The target is a cytochrome b5 heme-binding domain-containing protein from Tylenchomorpha.

Target sequence (its residues carry no chain label below): MSLGVPSTVKSETGRVKVALAPDRSLMAWVRLSESEDLASQKLMSVDDEELKQHNRIEDCWIVLFGMVYDVTRYLEFHPGGVDEIMQVAGGDGTRLFQEEHGWVNYQNMLKSCIVGPYRKSS

Starting antibody Fv, with heavy (HC) and light (LC) chains each numbered sequentially: VH: EVQLVESGGGLVKPGGSLRLSCAASGFTFSDSWMSWVRQTPEKRLEWVATIYPDGDLTYFPDSVQGRFTISRDNAKNSLYLQMNSLRAEDTAVYYCARLKEQDSDLIYDSWGQGTTVTVSS VL: DIVMTQTPLSLSVTPGQPASISCKSSQSLLRANGDSALNWYLQKPGQSPQLLIYLASELASGVPDRFSGSGSGTDFTLKISRVEAEDVGVYYCLQTRYIPLTFGGGTKVEIK

The predicted pose of the binder on its target:
């Protein structure tokens, strides 16, 4: 897995001492997702109007197999890169996921990201 | 007419297990979201679990997560709640309820009569 | 978790008089489409809960029109224009926007 986004730690002098490349390995993601609830909201249903409002890097939801996931925190860990997910941000990413990551158990990988079930309005 | 009939309640010691059943009739069970909702002795209503029509998606509050399992058998029109590691605070009347999409809302439009679970030493 | 606060806890009403029950949520129940995900239920003595109102203000099928609901976002009201003997029981609000689903603590309505 290639992780290209550095992290920043500020010192007591105000100078940025270390621009660490964040550890974005699978194990780092697993540890993060096990320690925190990463979904910004947990909803009984998510319709298209709600889903499409979450289409930015800083607030990114996608649908996989009828479930909405808040993948905002996952974007930097994604092996295919942020831009791949952003193609389907605020929408249904099931087909893209199957084409690129069909072998990955997304349910375990994203269990802490669950927002709620997707319900098409019409 | 929609009917929901719960069974399997009883007296159980703390740490014990109990399996509740709900027999459904009068509607297309396999198309319906189903829930368990409990009413405590203090008459508070508490959501316990929801299962989606195909059984693939389930939700629980933190208070029962990891201890309770909801399941369904669509061929038998039956809903189940497996309760493990029971605690005194799980004492309640347990209702089987149909959760239905009505316009843009979710509603409990049908409830059983309930089955009583008592967790006591 | 969303806290649903009902007031009053109990209410004694002379038959034929109006009644009003408040339900407040700790967070907005507004959905993106402008609807508020709030139900009202009545549990009559010895019975299971029954739906009265959904979407804060929509009357469920078979519910008498003396019942009405109002409010949006966080503040909701159930009104009974003329209380009748069959209206006795405990009234609960339920928010259906957020997981976990949470009920209000209930308001007992009695006839005096």
């Amino acid at each position: 897995m290639s992780l290209g986004v550095p992290s920043t730690v500020k010192s007591e002098t105000g100078r940025v001492k270390v621009a660490l490349a964040p550890d974005r390995s699978l194990m780092a993601w697993v540890r993060l997702s096990e320690s925190e609830d990463l979904a910004s909201q947990k909803l009984m249903s998510v319709d298209d109007e709600e889903l499409k409002q979450h289409n930015r890097i800083e607030d990114c939801w996608i649908v996989l197999f009828g479930m909405v996931y808040d993948v905002t925190r996952y974007l930097e860990f994604h092996p295919g890169g942020v831009d791949e997910i952003m193609q389907v941000a605020g929408g249904d990413g099931t087909r893209l996921f199957q084409e690129e990551h069909g072998w990955v158990n997304y349910q375990n990988m994203l269990k802490s990201c669950i927002v709620g079930p997707y319900r098409k309005s019409s | 007419e929609v009917q929901l009939v719960e069974s399997g309640g009883g007296l159980v010691k703390p740490g014990g297990s109990l399996r509740l059943s709900c027999a459904a009739s009068g509607f297309t069970f396999s198309d319906s979201w189903m829930s368990w909702v409990r009413q405590t002795p203090e008459k508070r209503l508490e959501w316990v679990a929801t299962i989606y029509p195909d059984g693939d998606l389930t939700y629980f509050p933190d208070s029962v997560q990891g201890r309770f399992t909801i399941s369904r058998d669509n061929a038998k029109n039956s809903l189940y709640l497996q309760m493990n590691s029971l605690r005194a605070e799980d004492t309640a009347v347990y209702y089987c309820a149909r959760l239905k999409e009505q316009d843009s809302d979710l509603i409990y439009d049908s409830w059983g009569q309930g089955t009583t679970v008592t967790v006591s030493s | 978790d969303i806290v649903m606060t009902q007031t009053p806890l109990s209410l004694s009403v002379t038959p034929g008089q109006p009644a009003s029950i408040s339900c407040k949520s700790s967070q907005s129940l507004l959905r993106a489409n402008g609807d508020s995900a709030l139900n009202w239920y009545l549990q009559k003595p010895g019975q299971s809960p029954q739906l009265l109102i959904y979407l804060a203000s929509e009357l469920a099928s078979g519910v008498p029109d003396r019942f009405s609901g109002s409010g949006s976002g966080t503040d909701f009201t159930l009104k009974i224009s003329r209380v009748e003997a069959e209206d006795v029981g405990v009234y609960y609000c339920l928010q259906t926007r957020y997981i976990p689903l949470t009920f209000g603590g209930g308001t007992k309505v009695e006839i005096k």

All structures and outcomes here are computed predictions, and none has been tested experimentally.

## Design 1

What does HC Ser104→Asp do in CDR-H3?

Prediction: It ranks level with the starting design, which stays. Serine has no stable contact, whereas aspartate makes a backbone hydrogen bond to the target's Arg119. However, LC Arg31 now lies near that same arginine, and repulsion may offset the gain.

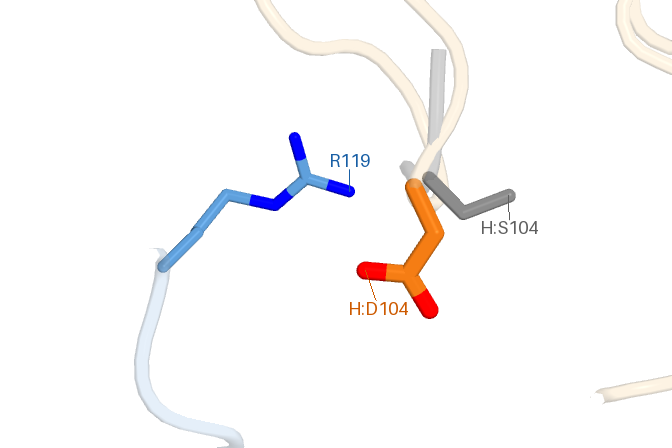
HC Ser104→Asp near Arg119, with the old side chain gray, the new one orange and the target blue. Here and below, any dashes link polar atoms that lie close in one sampled model; the discussion ignores those that don't recur across predictions.

## Design 2

How does HC Tyr52→Lys/LC Tyr98→Gln fare?

Prediction: Binding is expected to stay about the same, so neither swap is kept. Lysine still rests on Pro117, but glutamine only grazes Leu43, which tyrosine lay against. HC Thr50 and HC Tyr59 gain contacts, perhaps compensating for the lost LC Arg31 salt bridge to Asp47.

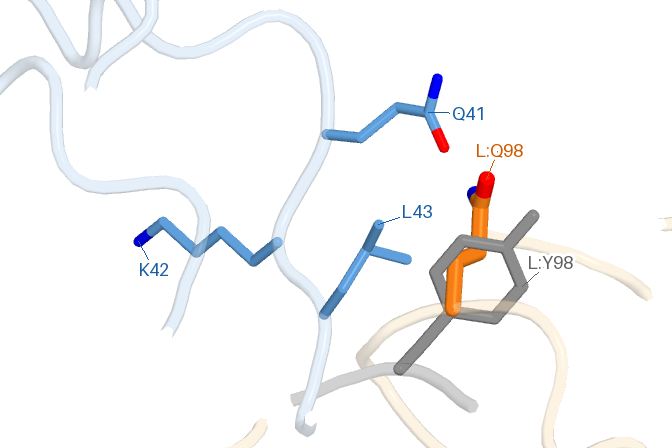
LC Tyr98→Gln with target Gln41, Lys42 and Leu43.

## Design 3

What follows from HC Leu99→Ala/LC Leu101→Gln, both near Met44?

Prediction: The rank hardly moves, and the starting design stays. Alanine gives up a marginal touch on Met44, while glutamine meets the methionine as leucine did. HC Leu106 leaves Met44 and the Asp47 salt bridge opens, with no evident net cost.

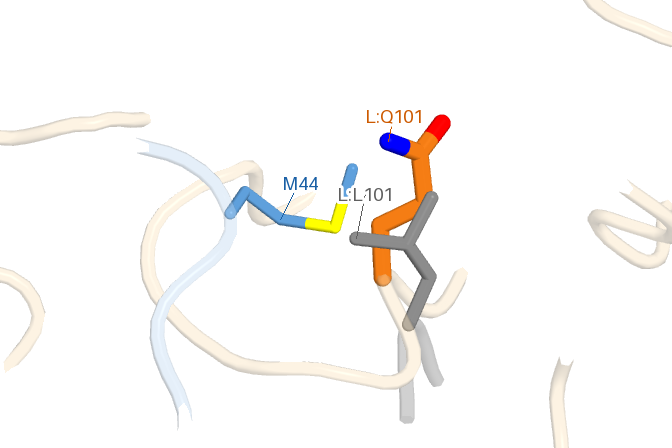
LC Leu101→Gln beside target Met44.

## Design 4

What is the effect of LC Asn33→Asp/LC Arg97→Ser?

Prediction: This is a far poorer predicted binder, with no reliable placement on the target, and it is dropped. The arginine lay against Leu43 and formed a salt bridge with Glu50, while the asparagine skirted Asp47 and Glu49. Removing a positive charge and adding a negative one plausibly suits this acidic patch badly, though neither swap can be blamed alone.

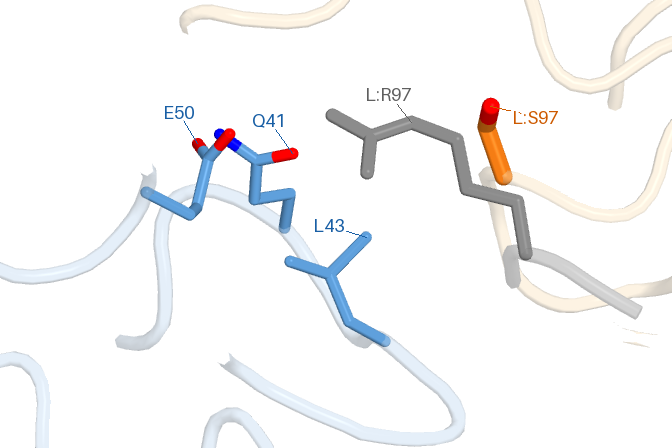
LC Arg97→Ser with target Gln41, Leu43 and Glu50.

## Design 5

Where does HC Glu101→Asp/LC Tyr98→Trp rank?

Prediction: It ties with the starting design and is not kept. Aspartate turns a faint contact with Arg119 into a salt bridge, and tryptophan takes over tyrosine's contact with Leu43. Heavy-chain packing grows around Met44 and Pro117, but LC Ile99 loses its backbone hydrogen bond to Lys42, possibly cancelling the gains.

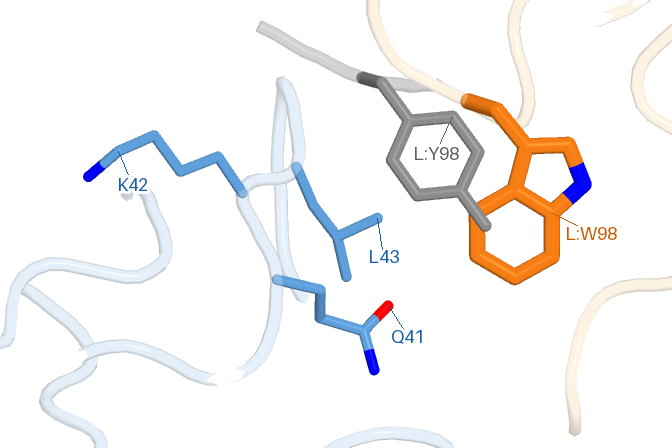
LC Tyr98→Trp with target Gln41, Lys42 and Leu43.

## Design 6

What does LC Arg97→Tyr do in CDR-L3?

Prediction: Predicted binding is essentially unchanged, so the starting design stays. Tyrosine keeps the Leu43 contact and replaces the salt bridge to Glu50 with a hydrogen bond. A positive charge therefore seems dispensable here.

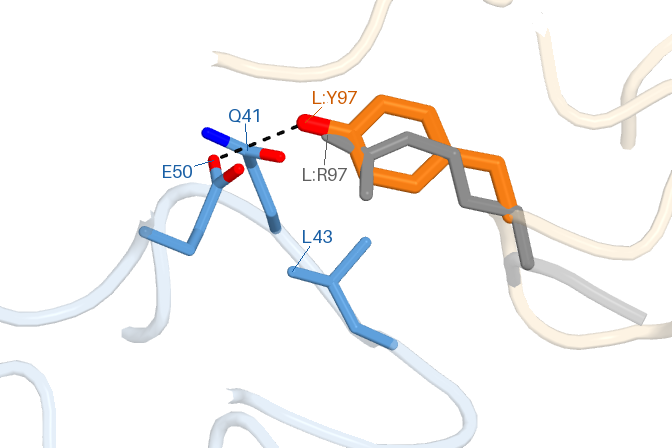
LC Arg97→Tyr with target Gln41, Leu43 and Glu50.

## Design 7

How does HC Tyr52→Ser/LC Leu101→Phe compare?

Prediction: The pair ranks far worse and is discarded. Tyrosine covered Pro117 and leucine met Met44, but the new complex is too uncertain to read contacts from. Serine may be too short to reach the proline, as lysine still could, or phenylalanine may crowd the methionine.

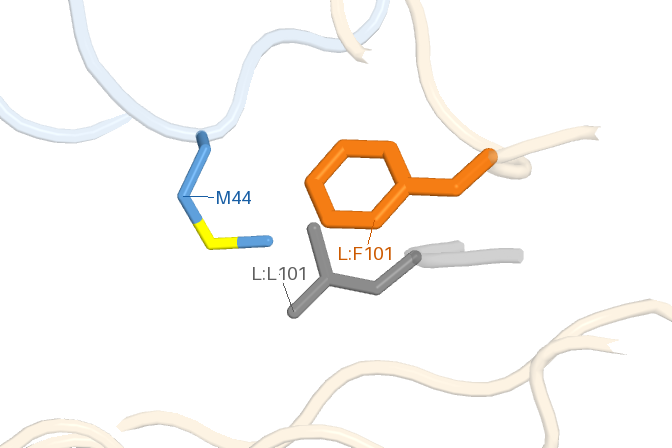
LC Leu101→Phe beside target Met44.

## Design 8

What happens with LC Asn33→Leu in CDR-L1?

Prediction: The swap is expected to hurt and is left out. Leucine presses against Glu49, which asparagine only brushed, and LC Arg31 loses its salt bridge to Asp47. Designs 2 and 3 tolerate that loss, so a nonpolar side chain among acidic residues may be the greater problem.

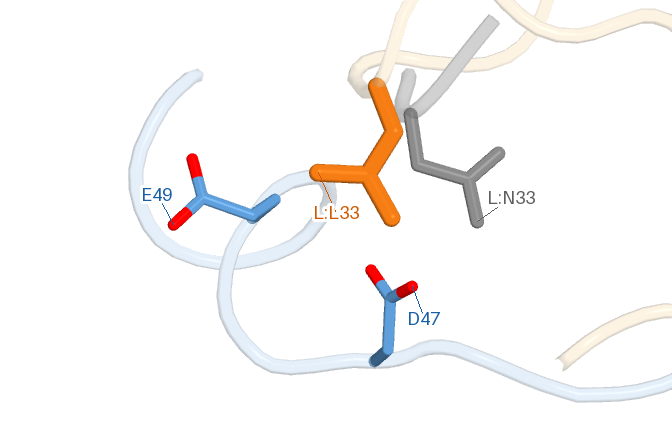
LC Asn33→Leu with target Asp47 and Glu49.

## Design 9

What comes of HC Glu101→Phe/LC Ile99→Val?

Prediction: It is predicted to bind much more tightly and becomes the best design so far. Phenylalanine lies against Ser45 and Arg119, where glutamate hardly reached the arginine. The smaller valine retains isoleucine's contacts with Lys42, Leu43 and Met44, including the backbone hydrogen bond to Lys42.

HC Trp47 and HC Thr50 also close in on Met44, and HC Leu57 on Pro117. A snugger fit is plausible, but those additions also appear in Design 5 without benefit, and this comparison cannot divide the credit between the swaps.

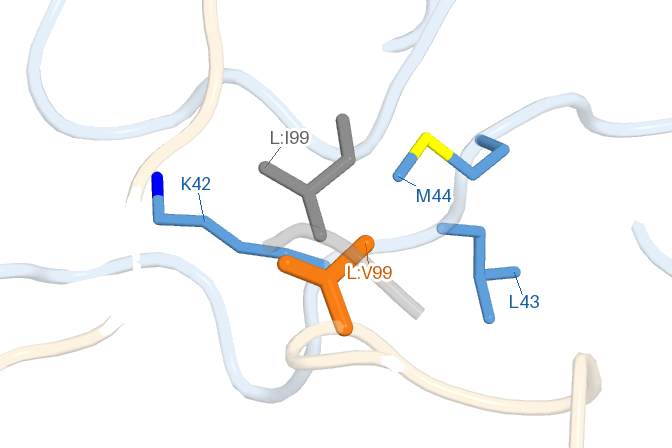
LC Ile99→Val with target Lys42, Leu43 and Met44.

## Design 10

What does LC Leu101→Phe do by itself on this new background?

Prediction: It ranks alongside Design 9, which stays. Phenylalanine contacts Met44 as leucine did, although HC Tyr59 loses its Lys42 contact and its hydrogen bond to Val115. This tolerance casts suspicion on HC Ser52 in Design 7, but the backgrounds differ.

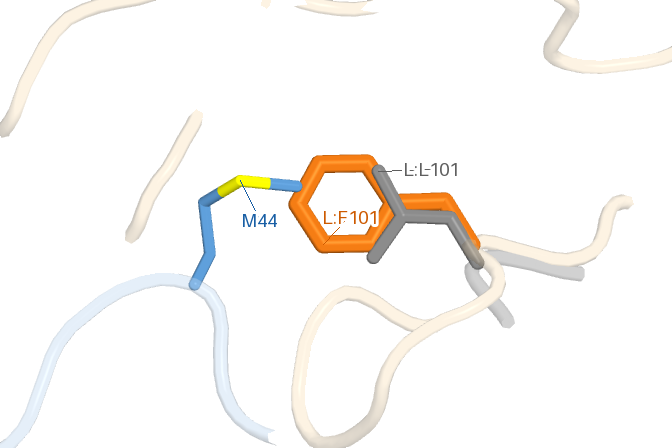
LC Leu101→Phe next to target Met44.

## Design 11

How does HC Tyr59→Phe fare in CDR-H2?

Prediction: It underperforms Design 9 in silico and is dropped. Tyrosine hydrogen-bonds to the backbone of Leu43 and Val115 and nestles against Lys42 and Met44. Phenylalanine loses all this and merely skims Pro117, while HC Trp47 and HC Leu57 also lose packing. The missing hydroxyl probably holds the ring in place.

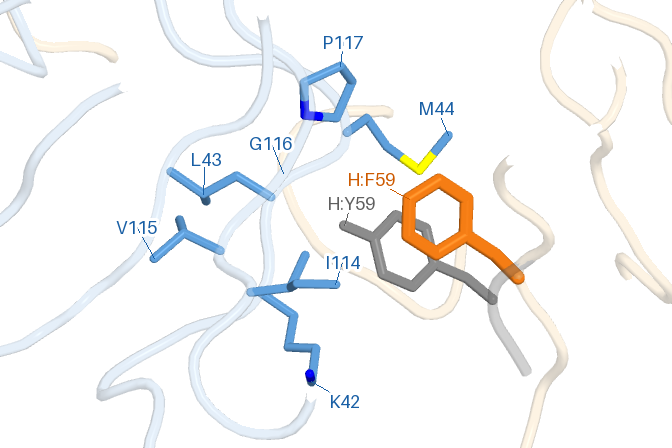
HC Tyr59→Phe with target Lys42 to Met44 and Ile114 to Pro117.

## Design 12

What does the charge reversal LC Glu58→Lys do?

Prediction: It makes no real difference to the rank, and Design 9 stays. Neither side chain at this CDR-L2 position holds a contact with the target, which probably explains the indifference. HC Tyr59 slips off Lys42 without apparent cost.

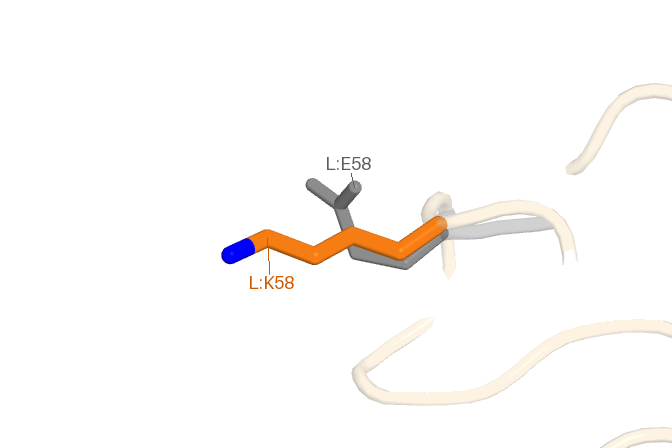
LC Glu58→Lys, with no target residue near enough to draw.

## Design 13

How does HC Ser104→Asp/LC Arg97→Tyr compare with the best design so far?

Prediction: The two are about equal as predicted binders, so Design 9 remains. Aspartate forms a salt bridge with Arg119 where serine had no lasting contact. Tyrosine trades the Glu50 salt bridge for a hydrogen bond and lies against Leu43 and Glu50. Meanwhile, HC Trp47 leaves Met44 and HC Tyr59 leaves Lys42.

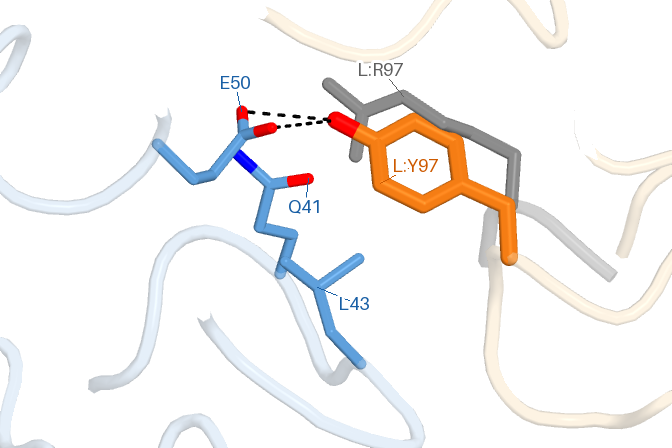
LC Arg97→Tyr near target Gln41, Leu43 and Glu50.

## Design 14

What about LC Arg97→Tyr alone on Design 9?

Prediction: It outperforms Design 9 in silico and becomes the best design so far. In place of arginine's salt bridge, tyrosine hydrogen-bonds to Glu50, rests on Leu43 and pairs its backbone with that of Met44. HC Asp103 gains a backbone hydrogen bond to Arg119, while HC Trp47 leaves Met44.

The backbone pairing with Met44, absent in Designs 6 and 13, may explain the gain. Context matters: the same swap is neutral on the starting design, and adding HC Asp104 appears to erase its benefit.

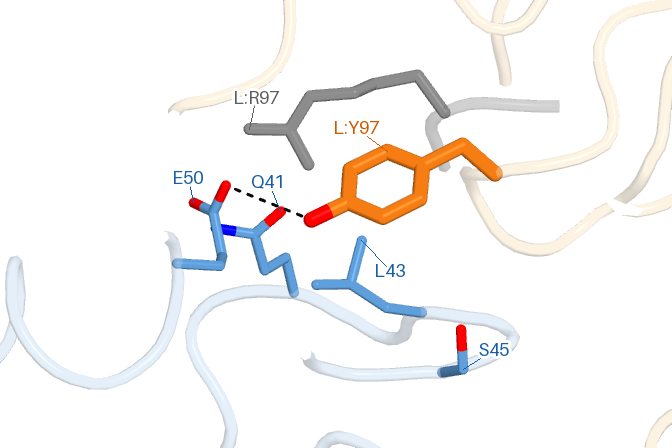
LC Arg97→Tyr with target Gln41, Leu43, Ser45 and Glu50.

## Design 15

What happens on restoring the original residue with LC Val99→Ile?

Prediction: Binding is expected to be much weaker, so valine stays. Isoleucine makes the same contacts with Lys42, Leu43 and Met44, yet HC Tyr59 loses its Met44 contact and its hydrogen bonds to Leu43 and Val115. The extra carbon may push that tyrosine out of position. This suggests that valine contributes to the gain in Design 9.

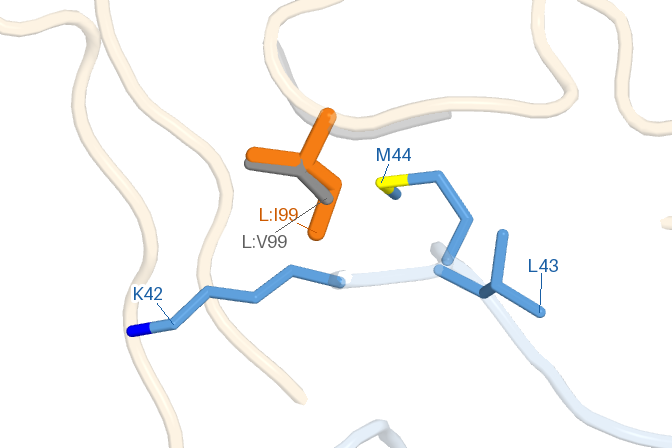
LC Val99→Ile with target Lys42, Leu43 and Met44.

## Design 16

What is the effect of HC Leu99→Tyr in CDR-H3?

Prediction: It ranks far below Design 14 and is not kept. Tyrosine makes fuller contact with Met44 than leucine's light touch, so the contacts do not explain the drop. Crowding is possible, consistent with the tolerance of alanine in Design 3.

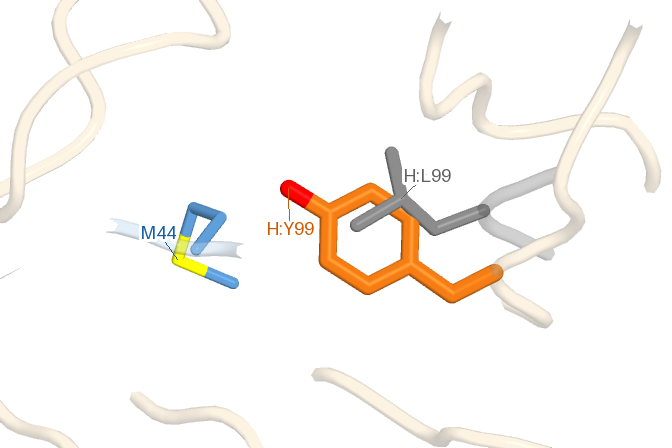
HC Leu99→Tyr beside target Met44.

## What this target wants

The best overall is Design 14, carrying HC Glu101→Phe/LC Arg97→Tyr/LC Ile99→Val. It ranks far above the starting design, and its interface is modelled with confidence.

Final sequence: VH: EVQLVESGGGLVKPGGSLRLSCAASGFTFSDSWMSWVRQTPEKRLEWVATIYPDGDLTYFPDSVQGRFTISRDNAKNSLYLQMNSLRAEDTAVYYCARLKFQDSDLIYDSWGQGTTVTVSS VL: DIVMTQTPLSLSVTPGQPASISCKSSQSLLRANGDSALNWYLQKPGQSPQLLIYLASELASGVPDRFSGSGSGTDFTLKISRVEAEDVGVYYCLQTYYVPLTFGGGTKVEIK

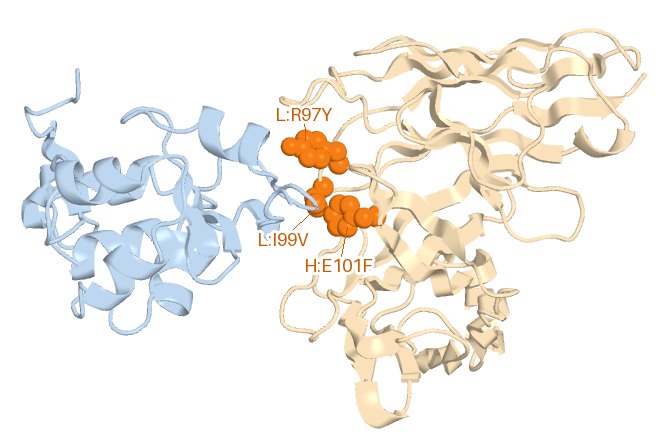
The final complex, with the target pale blue, the binder pale orange and the changed side chains as orange spheres.

The predictions favor a close fit around the target's Lys42–Met44 loop. Met44 is enclosed by HC Trp33, HC Thr50, HC Tyr59, HC Leu106, LC Val99 and LC Leu101. The clearest preferences are a compact valine at LC 99 and a tyrosine at HC 59 to hydrogen-bond with the target's backbone. With valine in place, tyrosine is favored at LC 97, where it reaches Leu43, Met44 and Glu50. LC 98 and LC 101 appear more permissive.

Toward the edges, the best model covers Pro117 with HC Trp33, HC Tyr52 and HC Leu57. HC Phe101 lies against Ser45 and Arg119, though its own contribution is never isolated. LC Arg31 and the polar LC Asn33 face the acidic Asp47 and Glu49.

The predictions argue against isoleucine at LC 99, phenylalanine at HC 59, a bulky tyrosine at HC 99 and leucine at LC 33. They also disfavor the pairs LC Asn33→Asp/LC Arg97→Ser and HC Tyr52→Ser/LC Leu101→Phe. Designs that add a salt bridge to Arg119 show no predicted gain, so fit and backbone hydrogen bonding appear to matter more here than added charge pairs.